Researcher: The target is a DUF4376 domain-containing protein: MKRVEGTSGIRLIECVSPARNRWRIRWDVQEREDGSASYMEEGFIGKPGPDTIKSVITGWYNDQTDREILSGFVYEDMPVWLSSENQFNYKAAYDLAVQTGGATLPVTFKFGTDEESRYRTFENLEELTDFYTKAMRHIQDTLAEGWRKKDAFDPEDYRVE
The starting design is a 91-residue minibinder: MSSSSPASDARLRRFVSGIIEYFARFFRDLPTDDSRAFMRLMRKIARSPRISRADRRRLIIATRRVMDVYEEDLNDNQFAILRALIELAAQ

Folding the sequences together gives this model.
């Protein structure tokens, strides 16, 4: 599957070659005022069934959610990677700072990209709380958006008559 | 710049006019939403005294879509014609 540039009003499911039994499905359609659009597209040999279509589209939204959690959080103009390992380490540092009344501070984390990284030292609990709370909000908001998009999937939009 | 030269427009229109019926017949037997969009733009360009930059960009997009959707149905000569169309549209 890939995102393509095309024309507004494209069908969400289409047989594009009857002789070869080639079918395409499309989702996440973003139409523009000039009559162009971008959308995701996946090809099949044979007409895909409703369960296959749902699995492809919801799996793609899950992948987008995972990517946005991992690499979409920006703190103080620096990208912050929220891998499972980093989430655990940030939570542990936050919980320990709370439990000790800040005795484990300062703590330093490395932020940014492979090309440009910066160390951030959190000097007090207020600074660390600001970081951790914003990271958790990003995760929750990203999950909620992913759920909303998956819940909006309607198999009737992919019924060929 | 929002427009090309009149000479560039004339070259593109002449090329389109020379191939439009050939592709109309090809797509008649194998229509898709992408070939319909492509043929609409081809007809518009063939009839236009001036060709906007926006229509040139839309033609490039539509031509690339047809090359992708019909990859298994187009022969090497048809691909070469469509690549030349993209080059002329980009001038």
């Amino acid at each position: 599957m890939k995102r393509v540039e095309g024309t507004s009003g494209i069908r969400l499911i289409e047989c594009v070659s009857p002789a070869r039994n080639r079918w395409r499905i499309r989702w996440d359609v973003q139409e523009r005022e000039d009559g162009s659009a971008s959308y995701m597209e996946e090809g099949f040999i044979g007409k895909p069934g409703p369960d296959t279509i749902k699995s492809v589209i919801t799996g793609w939204y899950n992948d987008q959610t995972d990517r946005e959690i991992l690499s979409g959080f920006v703190y103080e103009d620096m990208p912050v990677w929220l891998s499972s390992e980093n989430q655990f380490n940030y939570k542990a540092a936050y919980d320990l700072a709370v439990q000790t009344g800040g005795a484990t501070l300062p703590v330093t984390f490395k932020f940014g990209t492979d090309e440009e990284s910066r160390y951030r030292t959190f000097e007090n609990l207020e600074e660390l709380t600001d970081f951790y709370t914003k990271a958790m909000r990003h995760i929750q908001d990203t999950l909620a958006e992913g759920w909303r998009k998956k819940d909006a999937f309607d198999p009737e939009d992919y019924r060929v008559e | 710049m929002s427009s090309s030269s009149p000479a560039s427009d004339a070259r593109l229109r002449r090329f389109v006019s020379g191939i439009i019926e050939y592709f109309a017949r090809f797509f008649r037997d194998l229509p898709t939403d992408d070939s319909r969009a492509f043929m609409r733009l081809m007809r518009k360009i063939a009839r236009s005294p001036r060709i906007s930059r926006a229509d040139r960009r839309r033609l490039i997009i539509a031509t690339r879509r047809v090359m992708d959707v019909y990859e298994e149905d187009l022969n090497d000569n048809q691909f070469a014609i469509l690549r030349a169309l993209i080059e002329l549209a980009a001038q």
How does it sit?

Modeller: Its second and third helices lie against the target's strands and loops. Binder Asp33, Asp34, Asp68, Glu72 and Asp73 pair with target Arg11, Arg26, Arg24, Arg22 and Arg20 respectively, while binder Arg65 rests along target Val4, Glu5 and Gly6. All structures and binding outcomes here are computed, and none has been measured.

Researcher: Binder Asp68 pairs with target Arg24, and Glu72 contacts target Arg20 and Arg22. Do methionine in place of Asp68 and asparagine in place of Glu72 reduce affinity?

Modeller: Yes, predicted affinity falls sharply, and no reliable bound arrangement emerges. Removing two negative charges opposite arginines is the likely cause. The starting design remains the template, the design that each candidate builds on and is compared with.

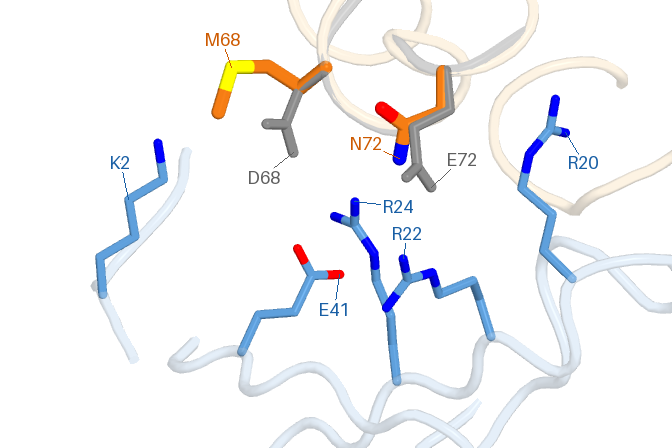
Met68 and Asn72 overlaid on the template's pose near target Lys2, Arg20, Arg22, Arg24 and Glu41, with old side chains gray, new ones orange and target residues blue. The close-ups each come from a single predicted structure, whose polar contacts are dashed; only those that persist from model to model count as bonds in the text.

Researcher: Binder Ala62, in the third helix, makes no consistent target contact. Is leucine in its place better, worse or equivalent?

Modeller: Better, by prediction. Leucine makes no consistent contact either, so the contacts don't explain the gain, though it may steady the helix. Leu62 joins the template.

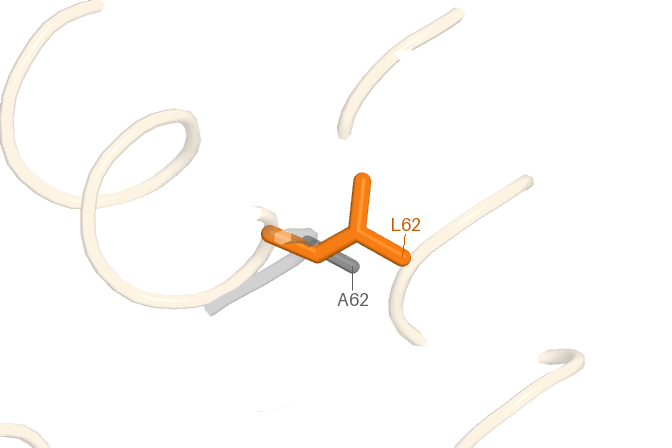
Leucine in place of Ala62, with no target residue near enough to draw.

Researcher: Binder Asp34, in the second helix, pairs with target Arg26 but lies near target Glu14 and Glu41. Does tyrosine in its place make the binder stick better?

Modeller: No, modelled binding is far worse. The tyrosine hydrogen-bonds to target Glu14 and Arg26 and touches Val16. However, binder Thr32 loses target Val16, and binder Asp33 loses target Ile10 and its hydrogen bond to Arg11's backbone. In this template, the ring seems to fit at its neighbours' expense.

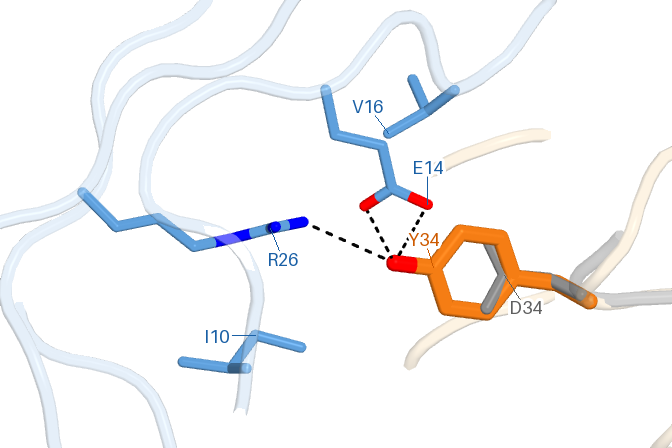
Tyrosine in place of Asp34, with the old binder overlaid on the new pose, near target Ile10, Glu14, Val16 and Arg26.

Researcher: Is binding enhanced by glycine in place of Asp34 and glutamine in place of Glu72, whose salt bridges go to target Arg26 and Arg22?

Modeller: No, it is predicted to be greatly diminished, with no dependable docking. Two acids are lost and glycine may loosen the helix, but these effects can't be separated.

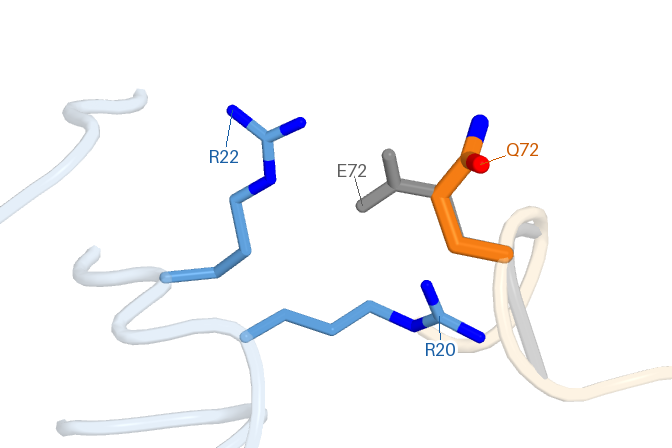
Glutamine in place of Glu72, overlaid on the template's pose near target Arg20 and Arg22.

Researcher: Binder Asp33 touches target Ile10 and Glu14 and holds Arg11 by both side chain and backbone. Binder Arg36 sits near that same arginine. Do glutamate in place of Asp33 and tryptophan in place of Arg36 reduce affinity?

Modeller: Yes, computed affinity drops steeply, and the binder's placement becomes uncertain. Glutamate may be too long for aspartate's hydrogen bond, or tryptophan too bulky.

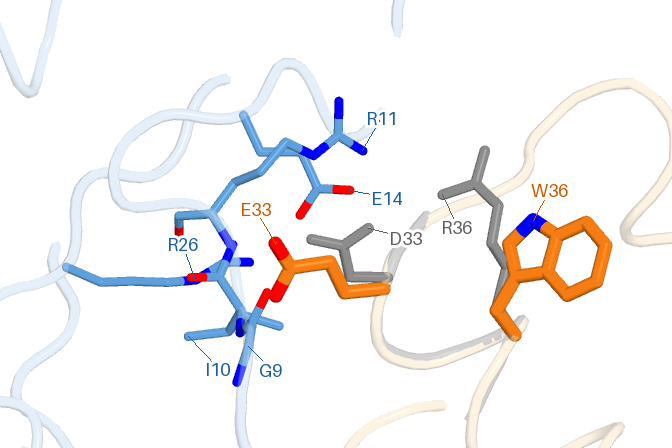
Glu33 and Trp36 overlaid on the template's pose near target Gly9, Ile10, Arg11, Glu14 and Arg26.

Researcher: Binder Thr32, in a loop, and Val69, in the third helix, both touch target Val16. How do you rate serine in place of Thr32 with threonine in place of Val69?

Modeller: About equivalent in predicted binding, so the template stays. Ser32 only grazes target Glu14, while Thr69 hydrogen-bonds to target Arg24 and, through its backbone, Arg22. Binder Asp34 switches from target Arg26 to Arg24. The new polar contacts may offset those lost at Val16.

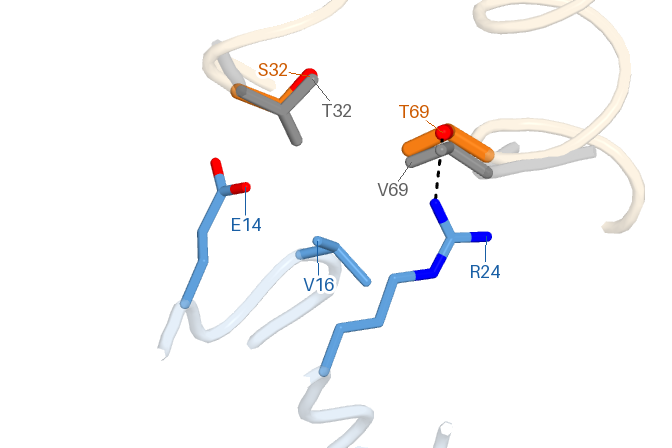
Ser32 and Thr69 near target Glu14, Val16 and Arg24.

Researcher: Does the binder stick better with valine in place of Thr32, beside target Val16, and aspartate in place of Glu72, beside target Arg20 and Arg22?

Modeller: No, binding is expected to worsen. Val32 touches target Glu14 and Val16. Asp72 keeps the salt bridge and backbone hydrogen bond but no longer rests against Arg20, and binder Asp34 loses target Arg26. Those losses may contribute, though neither substitution can be singled out.

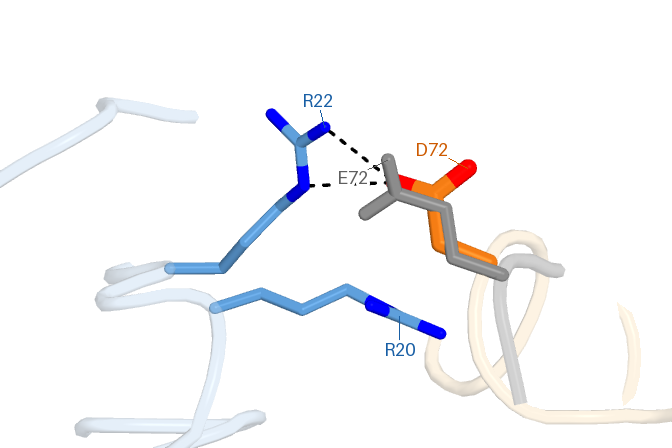
Aspartate in place of Glu72 near target Arg20 and Arg22.

Researcher: In the template, Asp68 pairs with target Lys2 and Arg24, close to target Glu41. Is binding enhanced by serine in place of Asp68?

Modeller: No, predicted binding is greatly diminished, with no convincing complex. This lone substitution suggests that the acid's salt bridges far outweigh any repulsion from Glu41, which also fits the Met68 candidate.

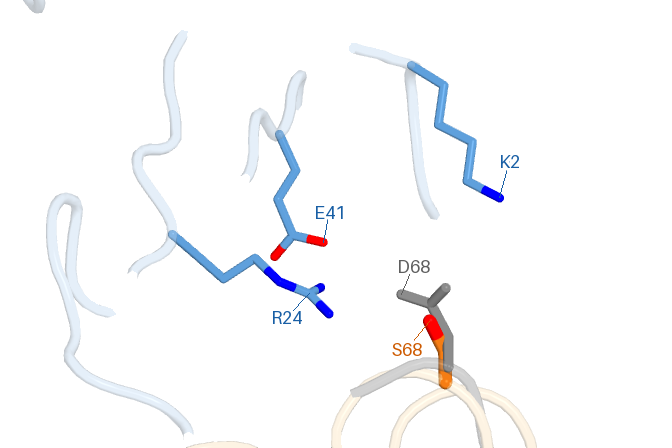
Serine in place of Asp68 near target Lys2, Arg24 and Glu41.

Researcher: Does affinity fall with threonine in place of Val69, against target Val16, and aspartate in place of Glu72, against target Arg20 and Arg22?

Modeller: No, predicted affinity rises. Thr69 keeps Val16 and hydrogen-bonds to target Arg24, while Asp72 retains only its backbone bond to Arg20. Binder Asp34 shifts to Arg24, away from the target's glutamates, and binder Arg57 and Arg58 engage the target's own Asp34.

Threonine plausibly suits this spot by adding a hydroxyl to valine's shape. Yet neither substitution brought a gain when paired with a change at Thr32, so context appears to matter. Both enter the template.

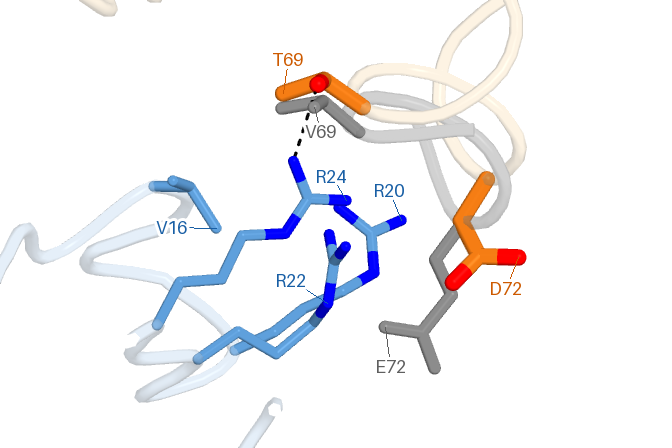
Thr69 and Asp72 near target Val16, Arg20, Arg22 and Arg24.

Researcher: Binder Asp34 now pairs with target Arg24, and binder Arg58 contacts target Gly35 and the backbone of target Asp34. Is tyrosine in place of Asp34 with leucine in place of Arg58 better, worse or equivalent?

Modeller: Better, as modelled. Tyr34 lies against target Thr7, Ile10, Tyr39 and Glu41, hydrogen-bonding to the last two, and Leu58 covers target Gly35 and Ser36. Binder Arg65 gains a hydrogen bond to target Glu5's backbone, and binder Asp72 pairs with target Arg22.

Unlike the earlier tyrosine, this one finds a site that leaves binder Thr32 and Asp33 undisturbed, which may explain the reversal, although Leu58 could share the credit. Both are carried forward.

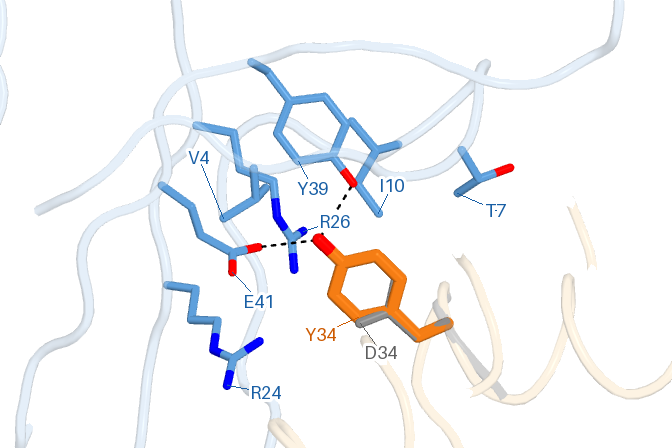
Tyrosine in place of Asp34 near target Val4, Thr7, Ile10, Arg24, Arg26, Tyr39 and Glu41.

Researcher: Binder Asp72 and Asp73 pair with target Arg22 and Arg20. Do arginine in place of Asp72 and glutamate in place of Asp73 make it stick better?

Modeller: No, predicted binding stays roughly level, and the template is unchanged. Arg72 leans on Arg20 despite the positive charges nearby, and Glu73 keeps its salt bridge. An acid at 72 seems dispensable here.

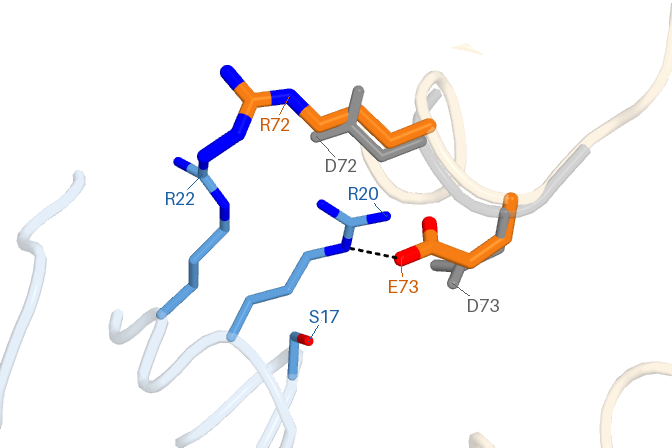
Arg72 and Glu73 near target Ser17, Arg20 and Arg22.

Researcher: Binder Tyr34 hydrogen-bonds to target Tyr39 and Glu41, while Arg65 touches target Val4 and Gly6 and bonds to Glu5's backbone. Is binding enhanced by phenylalanine in place of both?

Modeller: No, computed binding is far weaker, and the candidate can't be placed reliably. Phenylalanine's side chain makes none of those hydrogen bonds, so either substitution could be responsible.

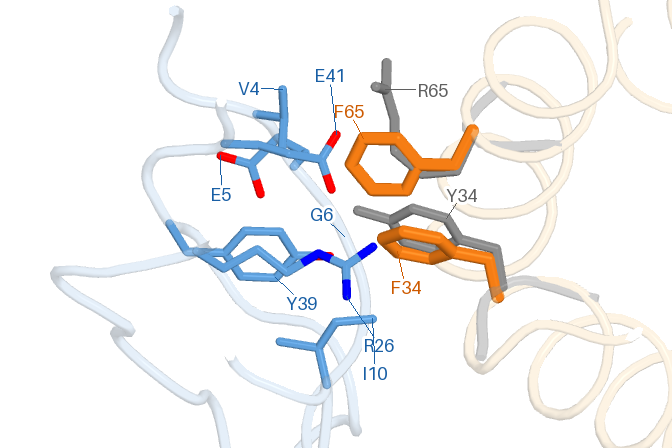
Phe34 and Phe65 overlaid on the template's pose near target Val4, Glu5, Gly6, Ile10, Arg26, Tyr39 and Glu41.

Researcher: Does affinity fall with arginine in place of Tyr34, whose ring meets target Thr7 and Ile10, and glycine in place of Leu58, which covers target Gly35 and Ser36?

Modeller: Yes, expected affinity falls greatly, with no trustworthy arrangement. Arginine may be repelled by target Arg24 and Arg26, while glycine removes a packing side chain and may weaken the helix.

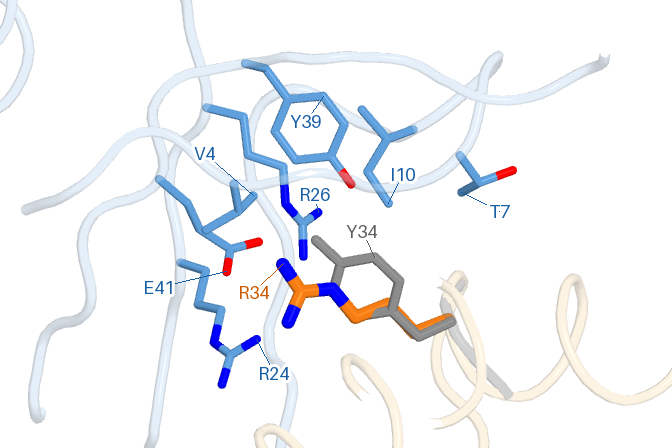
Arginine in place of Tyr34, overlaid on the template's pose near target Thr7, Ile10, Arg24, Arg26, Tyr39 and Glu41.

Researcher: How do you rate proline in place of Arg65, which lies along target Val4, Glu5 and Gly6?

Modeller: A far worse binder, by prediction. Proline merely brushes Glu5, binder Tyr34 loses target Thr7, and binder Leu58 loses target Gly35. Proline lacks arginine's reach and hydrogen-bond donors, and probably distorts the helix too.

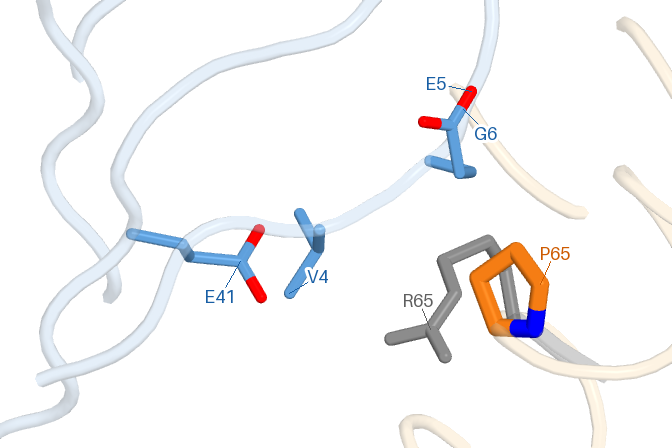
Proline in place of Arg65 near target Val4, Glu5, Gly6 and Glu41.

Researcher: Binder Leu62 now touches target Thr7. Does phenylalanine in place of Leu62 improve binding, together with glutamate in place of Arg65, the partner of target Glu5's backbone?

Modeller: No, predicted binding is much worse, and no clear docking emerges. Glutamate would bring negative charge near target Glu5 and Glu41, and phenylalanine may crowd Thr7.

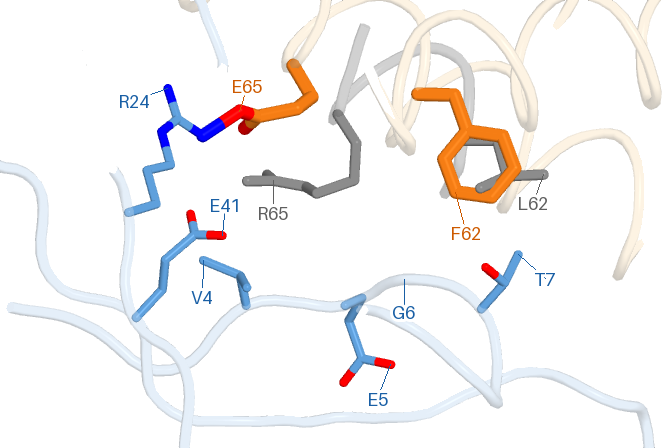
Phe62 and Glu65 near target Val4, Glu5, Gly6, Thr7, Arg24 and Glu41.

Researcher: Which design comes out best overall?

Modeller: The one carrying Tyr34, Leu58, Leu62, Thr69 and Asp72. It is predicted to bind far better than the start, with a confidently modelled interface: MSSSSPASDARLRRFVSGIIEYFARFFRDLPTDYSRAFMRLMRKIARSPRISRADRRLLIILTRRVMDTYEDDLNDNQFAILRALIELAAQ

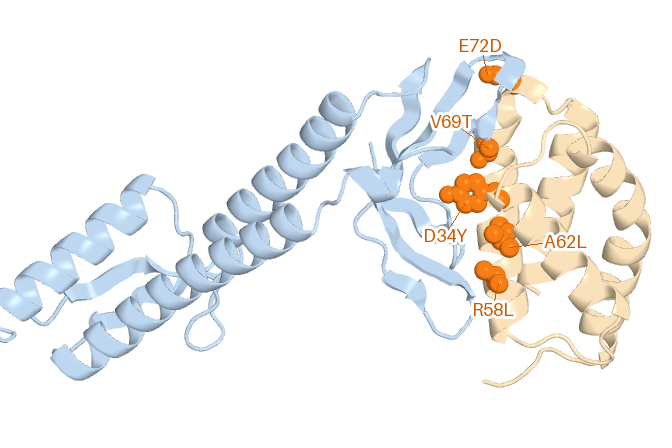
The final complex, with the target pale blue, the binder pale orange and side chains that differ from the start as orange spheres.

Researcher: What does this target want from a binder?

Modeller: The predictions favor acids facing its arginines, most clearly Asp68 at target Arg24, and probably Asp33 at target Arg11. Binder position 73 keeps its bridge to target Arg20 with either acid, and position 72 can tolerate more. They favor arginine at 65, reaching target Glu5's backbone, threonines at 32 and 69 beside target Val16, and leucines at 58 and 62. Tyrosine at 34 is favored where it can reach target Tyr39 and Glu41 without dislodging its neighbours.

They argue against neutralizing Asp68 or putting proline at 65. Less certainly, since these came in pairs, they also disfavor glycine in the contacting helices, phenylalanine or arginine at 34, phenylalanine or glutamate at 65, and larger side chains than Asp33, Arg36 and Leu62.